User: An exposed tyrosine, with three binder side chains gathered against it, marks the site on this TonB-dependent receptor from Algibacter lectus.

The target sequence is MAFSQNGDLYGNVKFDTKEPVLGAYIILKSSSFQKEANSDINGDFYFENIPYGNYTLQLHSLNAEVKTIDITINTSEKTLMLH

The starting minibinder is MLEKLIKIAKEAVKEYKESGESNYIKDVILPFKGEEKIYRINVQKTRDGKLIRVSIMREDENEPSGKLVVLILTFDENGNIIVQVVPNPKDLLQ

Here is the predicted structure of the unmutated complex.
């Protein structure tokens, strides 16, 4: 029996000064899927058990332009480093 | 307002533990400057899996996302708050 394939997405958000961005609001979405997370005191965020597929990731941090990134989840784990 | 948000966060942590979900989201409606606003509570373990973190965002039409982070808490194993961040302290003035 075939099962759906899922992966975990981990990320870290830092300012250009390399200080972590606390409380960034991250939206991971596709045409039929949306999940949200916030970065922690180390700038870390994550999403678990994400079906394989193509997504956009939006990063909202205080006083910064929204950053939008196209990503593909096709392995058990993916890591992003954002600023 | 801070004490009320902390109480809501503690209830959300309890609900999170009962839910079995890896990421628990709950909306509540609270007054802010004479209007009812949606506050979104997001509960998740810290990345190392050891502690529970709560983020609370208020709906805010001036933000590109439509939401503004107002409180971030990290709880230890005994339910004590060990990290408390208020990014916009004026939002929580009594």

How do they fit together?

Advisor: All structures and effects on binding here are computed predictions, with nothing measured. The binder's Met57, Ser65 and Lys67 rest against that tyrosine, the target's Tyr25. Binder arginines form salt bridges with the target's Glu36 and Asp44, and several hydrogen bonds reach the target's backbone. Each variant is compared with the reference, the best design so far.

User: What does R40N/M57E/V83I do?

Advisor: Predicted binding is weaker, and no reliable complex emerges. In the reference, the binder's strand residues Arg40 and Met57 pair with the target's Glu36 and cover its Tyr25, respectively, while Val83 only grazes target Ile41. Removing a positive charge and putting a carboxylate beside an aromatic ring could both hurt.

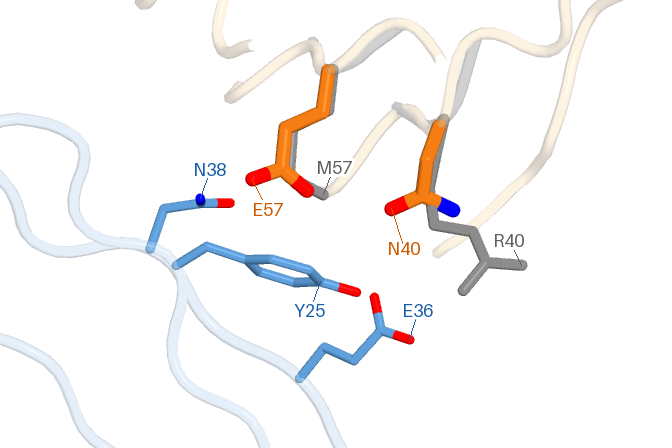
M57E and R40N overlaid on the reference pose near target Tyr25, Glu36 and Asn38, with old side chains gray, new ones orange and target residues blue. Only one of the repeated predictions is pictured each time, with dashes for its possible hydrogen bonds; a bond that most other predictions lack is treated as absent in the text.

User: And K45P/S55A/V69Y?

Advisor: Predicted affinity falls, leaving the docking uncertain. All three are strand positions: the binder's Lys45 makes a backbone hydrogen bond to target Tyr46, Ser55 lies against target Asn38, and Val69 against target Gly23. A tyrosine may be too large so close to the target's backbone, though its effect is not separable here.

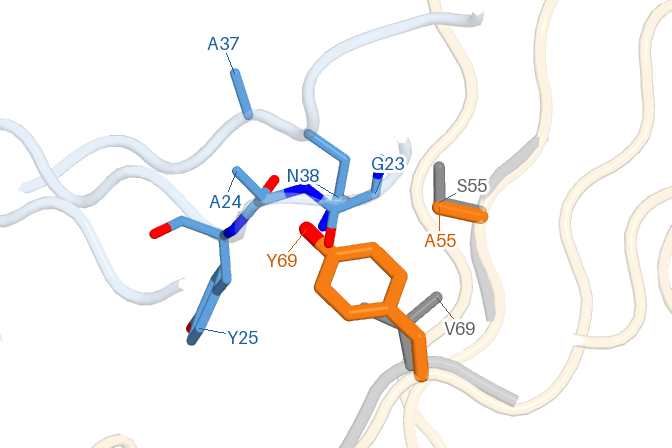
V69Y and S55A overlaid on the reference pose near target Gly23, Tyr25 and Asn38.

User: How does Q44W/S65R/I72V fare?

Advisor: It scores below the reference, without a dependable pose. The binder's Gln44 normally hydrogen-bonds to the backbone of target Tyr46, its loop residue Ser65 fits against target Tyr25 and His60, and its Ile72 meets target Leu22. Two replacements add considerable bulk and the third trims a hydrophobic contact, so any could be responsible.

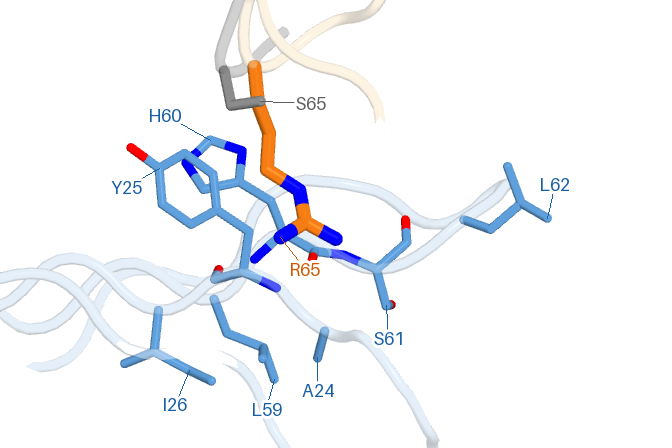
S65R overlaid on the reference pose near target Tyr25 and His60.

User: What about N23R/R47G/K67R?

Advisor: This is predicted to diminish binding, and the binder's placement becomes unclear. Its loop residue Asn23 ordinarily bonds to the backbone of target Glu36, and its Lys67 lies on target Tyr25. Glycine at binder position 47 removes an arginine that touches target Tyr10 and forms a salt bridge with Asp44, a plausible but unisolated cost.

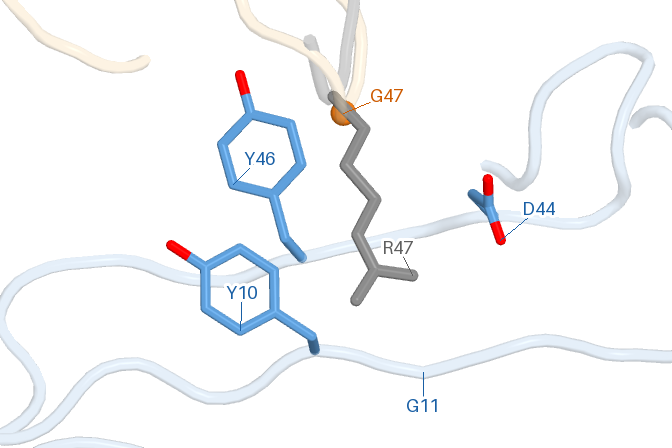
R47G overlaid on the reference pose near target Tyr10, Asp44 and Tyr46.

User: What happens with R40N alone?

Advisor: Predicted affinity is lower, and this single replacement is enough to lose a credible pose. The binder's Arg40 lies along target Glu36 and pairs with its carboxylate. Asparagine is shorter and neutral, which suggests that this strand position needs reach, positive charge or both.

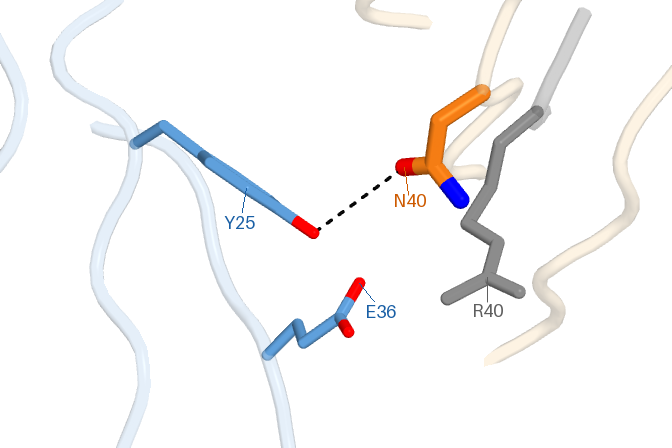
R40N beside target Tyr25 and Glu36.

User: And Q44M/T46V/R47Q?

Advisor: The variant scores below the reference and has no well-defined docking. On the binder, methionine cannot make Gln44's side-chain hydrogen bond to target Tyr46, valine removes the hydroxyl of Thr46, which only brushes that tyrosine, and glutamine cannot reproduce Arg47's salt bridge to target Asp44. The combined loss of polar groups may explain it.

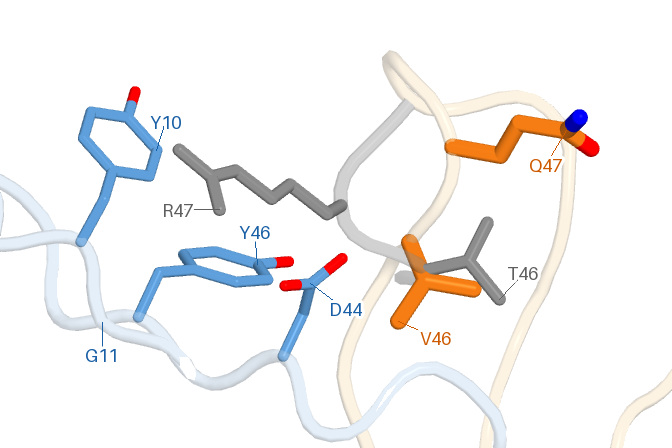
R47Q and T46V overlaid on the reference pose near target Tyr10, Asp44 and Tyr46.

User: What does E36L/V69N/N88Y do?

Advisor: Predicted binding is far stronger, and this becomes the reference. Where the binder's Val69 merely rested on target Gly23, Asn69 hydrogen-bonds to its backbone, which is accessible because glycine has no side chain. The binder's new loop residue Tyr88 reaches target Leu62, which Asn88 did not steadily touch. Binder position 36 has no lasting target contact before or after.

Elsewhere, the binder's Thr46 and Arg47 engage target Asp40, and Arg47 also meets Tyr46, while Gln44 loses its hydrogen bond and Val85 its packing against target Leu22. No single replacement can take the credit from this comparison.

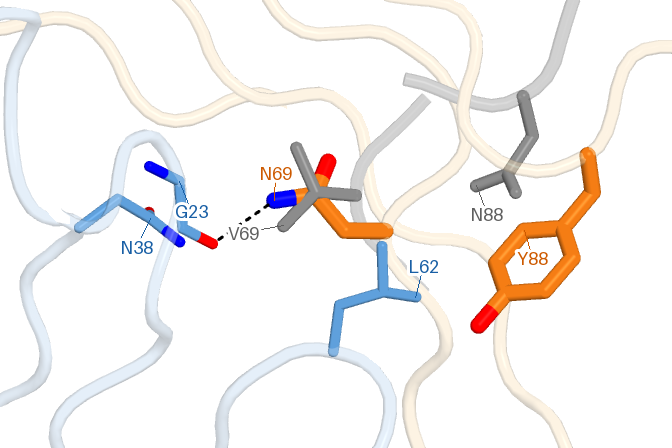
V69N and N88Y with target Gly23, Asn38 and Leu62.

User: How about K45P/R53F/S65N?

Advisor: Predicted affinity falls sharply. The binder's Pro45 keeps the backbone bond to target Tyr46, and Asn65 still touches target Tyr25 and His60. On a binder strand, Phe53 adds contact with target Leu22 but gives up Arg53's hydrogen bond to the backbone of target Asn38. Binder Asn23 also loses its bond to target Glu36. New contacts, including hydrogen bonds to target Asn38 and Leu62, apparently fail to compensate.

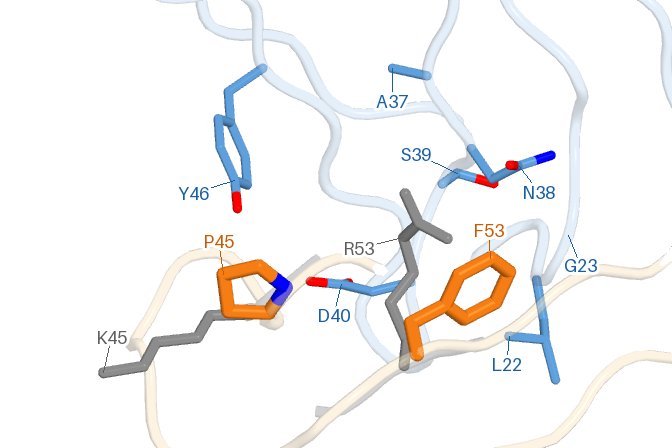
R53F and K45P with target Leu22, Asn38, Asp40 and Tyr46.

User: And K67W by itself?

Advisor: Predicted binding is much weaker, with no trustworthy pose. In the reference, the binder's strand residue Lys67 both lies against target Tyr25 and hydrogen-bonds to it. A rigid indole probably cannot match that pairing of a flexible chain with a polar tip.

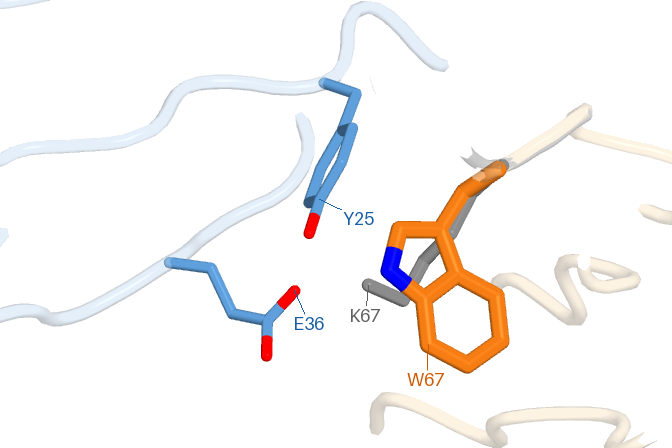
K67W overlaid on the reference pose near target Tyr25 and Glu36.

User: What comes of I25N/N42W/S55Y?

Advisor: It scores far below the reference, and the docking is unresolved. The binder's Ile25 had rested on target Glu36, its Asn42 had skimmed target Glu36, Ala37 and Asn38, and its Ser55 had sat against Asn38. Two large rings replacing small strand residues may crowd this stretch of the target.

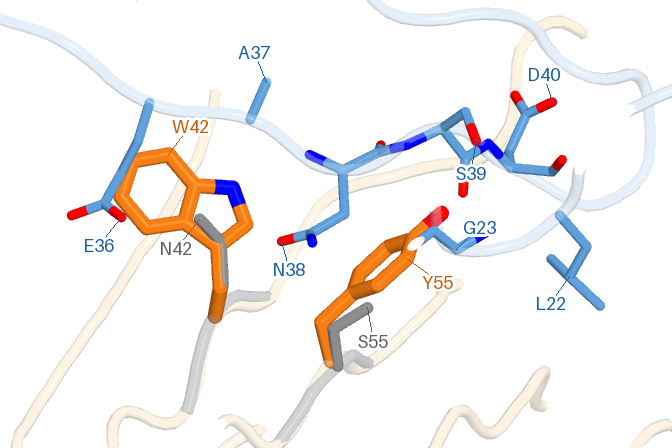
S55Y and N42W overlaid on the reference pose near target Glu36, Ala37 and Asn38.

User: And I25F/V83L/Y88E?

Advisor: Predicted affinity is lower. The binder's Phe25 keeps the contact with target Glu36, Leu83 adds target Leu22 to the Ile41 contact that valine made, and Lys67 gains a salt bridge to target Glu36. However, binder Glu88 hardly reaches target Leu62. Trading an aromatic ring for a charge beside leucine may outweigh the gains.

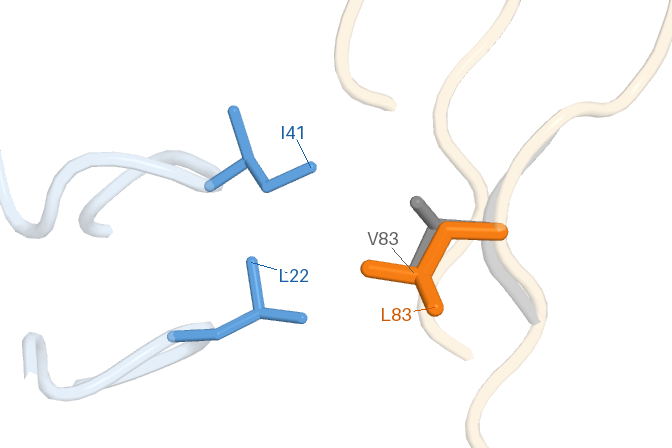
V83L with target Leu22 and Ile41.

User: What does R53Q do?

Advisor: Predicted binding is essentially unchanged, and the reference stays. The binder's Gln53 still touches target Asp40 and hydrogen-bonds to the backbone of target Ser39 instead of Asn38. Binder Asn42 gains a bond to target Asn38, while Asn23 and Tyr88 lose their links to target Glu36 and Leu62. Positive charge seems dispensable here when another polar side chain can reach the backbone.

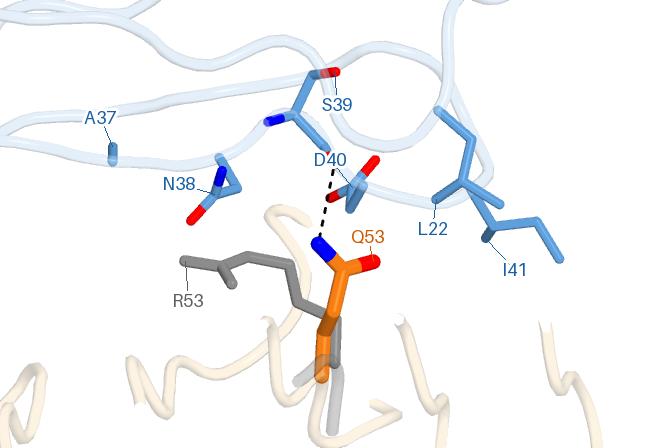
R53Q with target Asn38, Ser39 and Asp40.

User: And N23Q?

Advisor: This is predicted to boost binding, and it is carried forward into the reference. The binder's Gln23 makes the same hydrogen bond to the backbone of target Glu36 as asparagine did, while binder Ile25 loses its contact there. The contacts do not explain the gain, though the extra methylene might let the loop bond more comfortably.

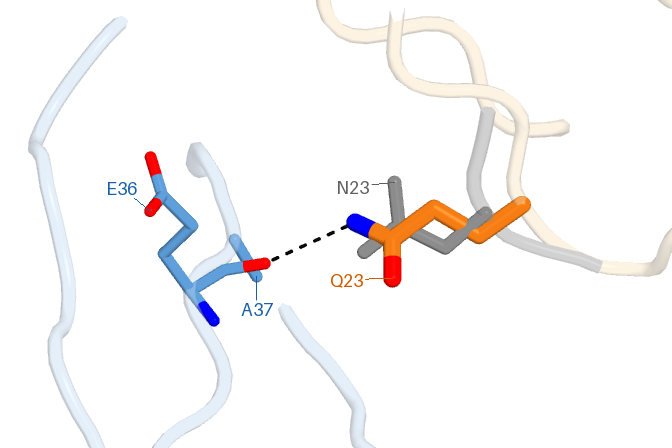
N23Q with target Glu36 and Ala37.

User: What happens with N69L?

Advisor: Predicted affinity drops steeply. The binder's Leu69 touches target Gly23 but cannot hydrogen-bond to its backbone as asparagine does. Binder Gln44 and Ser55 gain hydrogen bonds and Val85 returns to target Leu22, while Arg47 leaves target Tyr46. Since leucine and asparagine are similar in size, the amide probably matters, which also supports a role for V69N in the earlier gain.

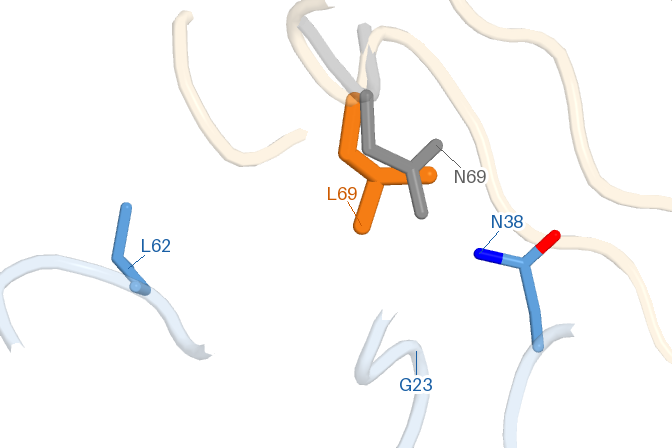
N69L with target Gly23, Asn38 and Leu62.

User: How does M57K/I72V/Y88R compare?

Advisor: Predicted binding is far weaker, and no convincing complex forms. The binder's Met57 had covered target Tyr25, its Ile72 had met target Leu22 and Gly23, and its Tyr88 had by now only grazed target Leu62. Adding two charges and shortening a hydrophobic side chain may suit these largely nonpolar contacts poorly.

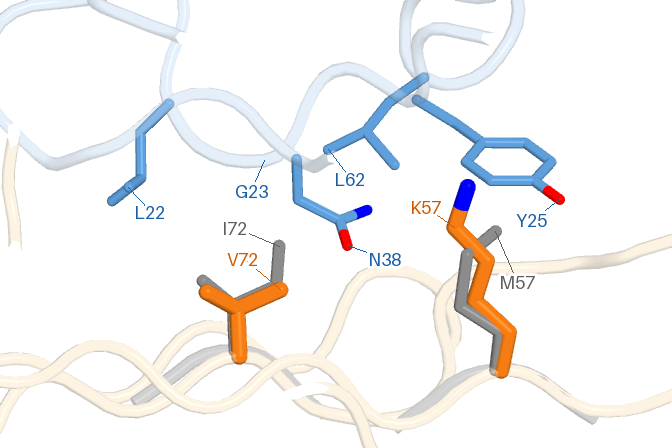
M57K and I72V overlaid on the reference pose near target Leu22, Gly23 and Tyr25.

User: And N42H?

Advisor: It is predicted to diminish binding. Unlike the lightly touching asparagine, the binder's His42 presses on target Ala37 and hydrogen-bonds to Asn38. Yet binder Gln23, Arg53 and Lys67 lose their hydrogen bonds to target Glu36, Asn38 and Tyr25, respectively. The ring may improve its own fit by displacing its neighbours.

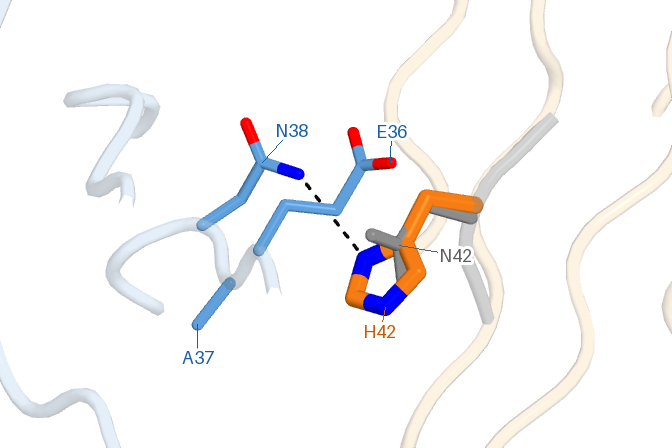
N42H with target Glu36, Ala37 and Asn38.

User: What about Q23R/R53P/V85I?

Advisor: Predicted affinity is much lower, and the pose is uncertain. The binder's Gln23 and Arg53 had bonded to the backbone of target Glu36 and Asn38, while Val85 scarcely met target Leu22. Proline cannot donate a hydrogen bond and may distort the binder's strand, although the other replacements could contribute.

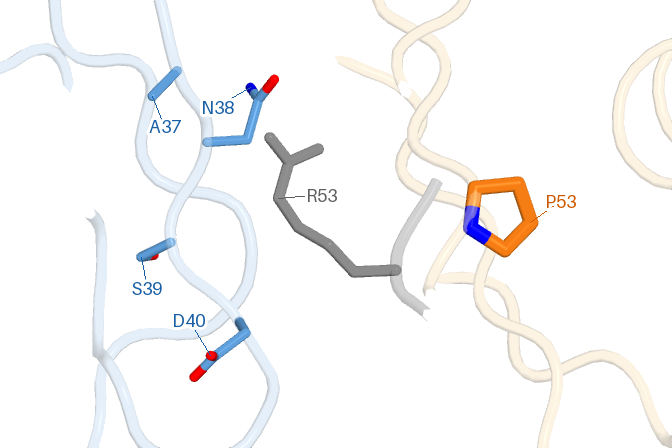
R53P overlaid on the reference pose near target Asn38, Ser39 and Asp40.

User: Which design comes out best overall?

Advisor: The one carrying N23Q/E36L/V69N/N88Y, with a confidently modelled interface and predicted binding far stronger than at the start.

Its sequence is MLEKLIKIAKEAVKEYKESGESQYIKDVILPFKGELKIYRINVQKTRDGKLIRVSIMREDENEPSGKLNVLILTFDENGNIIVQVVPYPKDLLQ

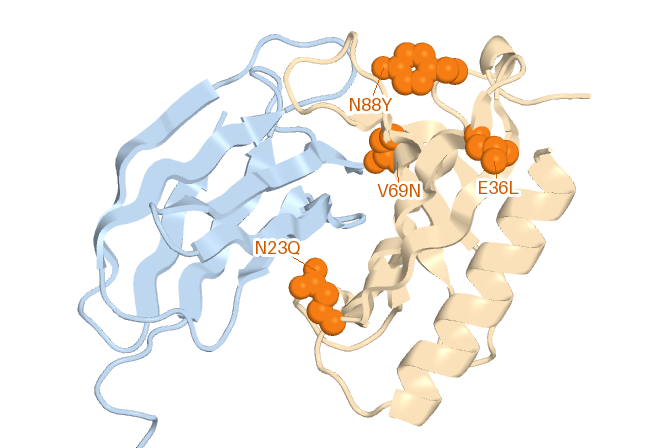
The whole final complex, with the target pale blue, the binder pale orange and side chains that differ from the start as orange spheres.

User: So what does this target want from a binder?

Advisor: The predictions favor polar side chains that reach its exposed backbone: asparagine at binder position 69 for target Gly23, glutamine at 23 for target Glu36, and arginine or glutamine at 53 for target Asn38 or Ser39. They also favor binder Arg40 opposite the charge of target Glu36, and Lys67 against target Tyr25.

Support is less direct for binder Met57 and Ser65 around target Tyr25, Ile72 on target Leu22, and Arg47 among target Tyr10, Asp40, Asp44 and Tyr46, because these change only in combinations. The same holds for binder Tyr88, whose neighbour Pro87 supplies the packing on target Leu62 in the best design.

The predictions argue against leucine at binder position 69, a short neutral residue at 40, and bulky rings at 42 or 67. A new contact appears to be worth little here if it costs the hydrogen bonds already in place.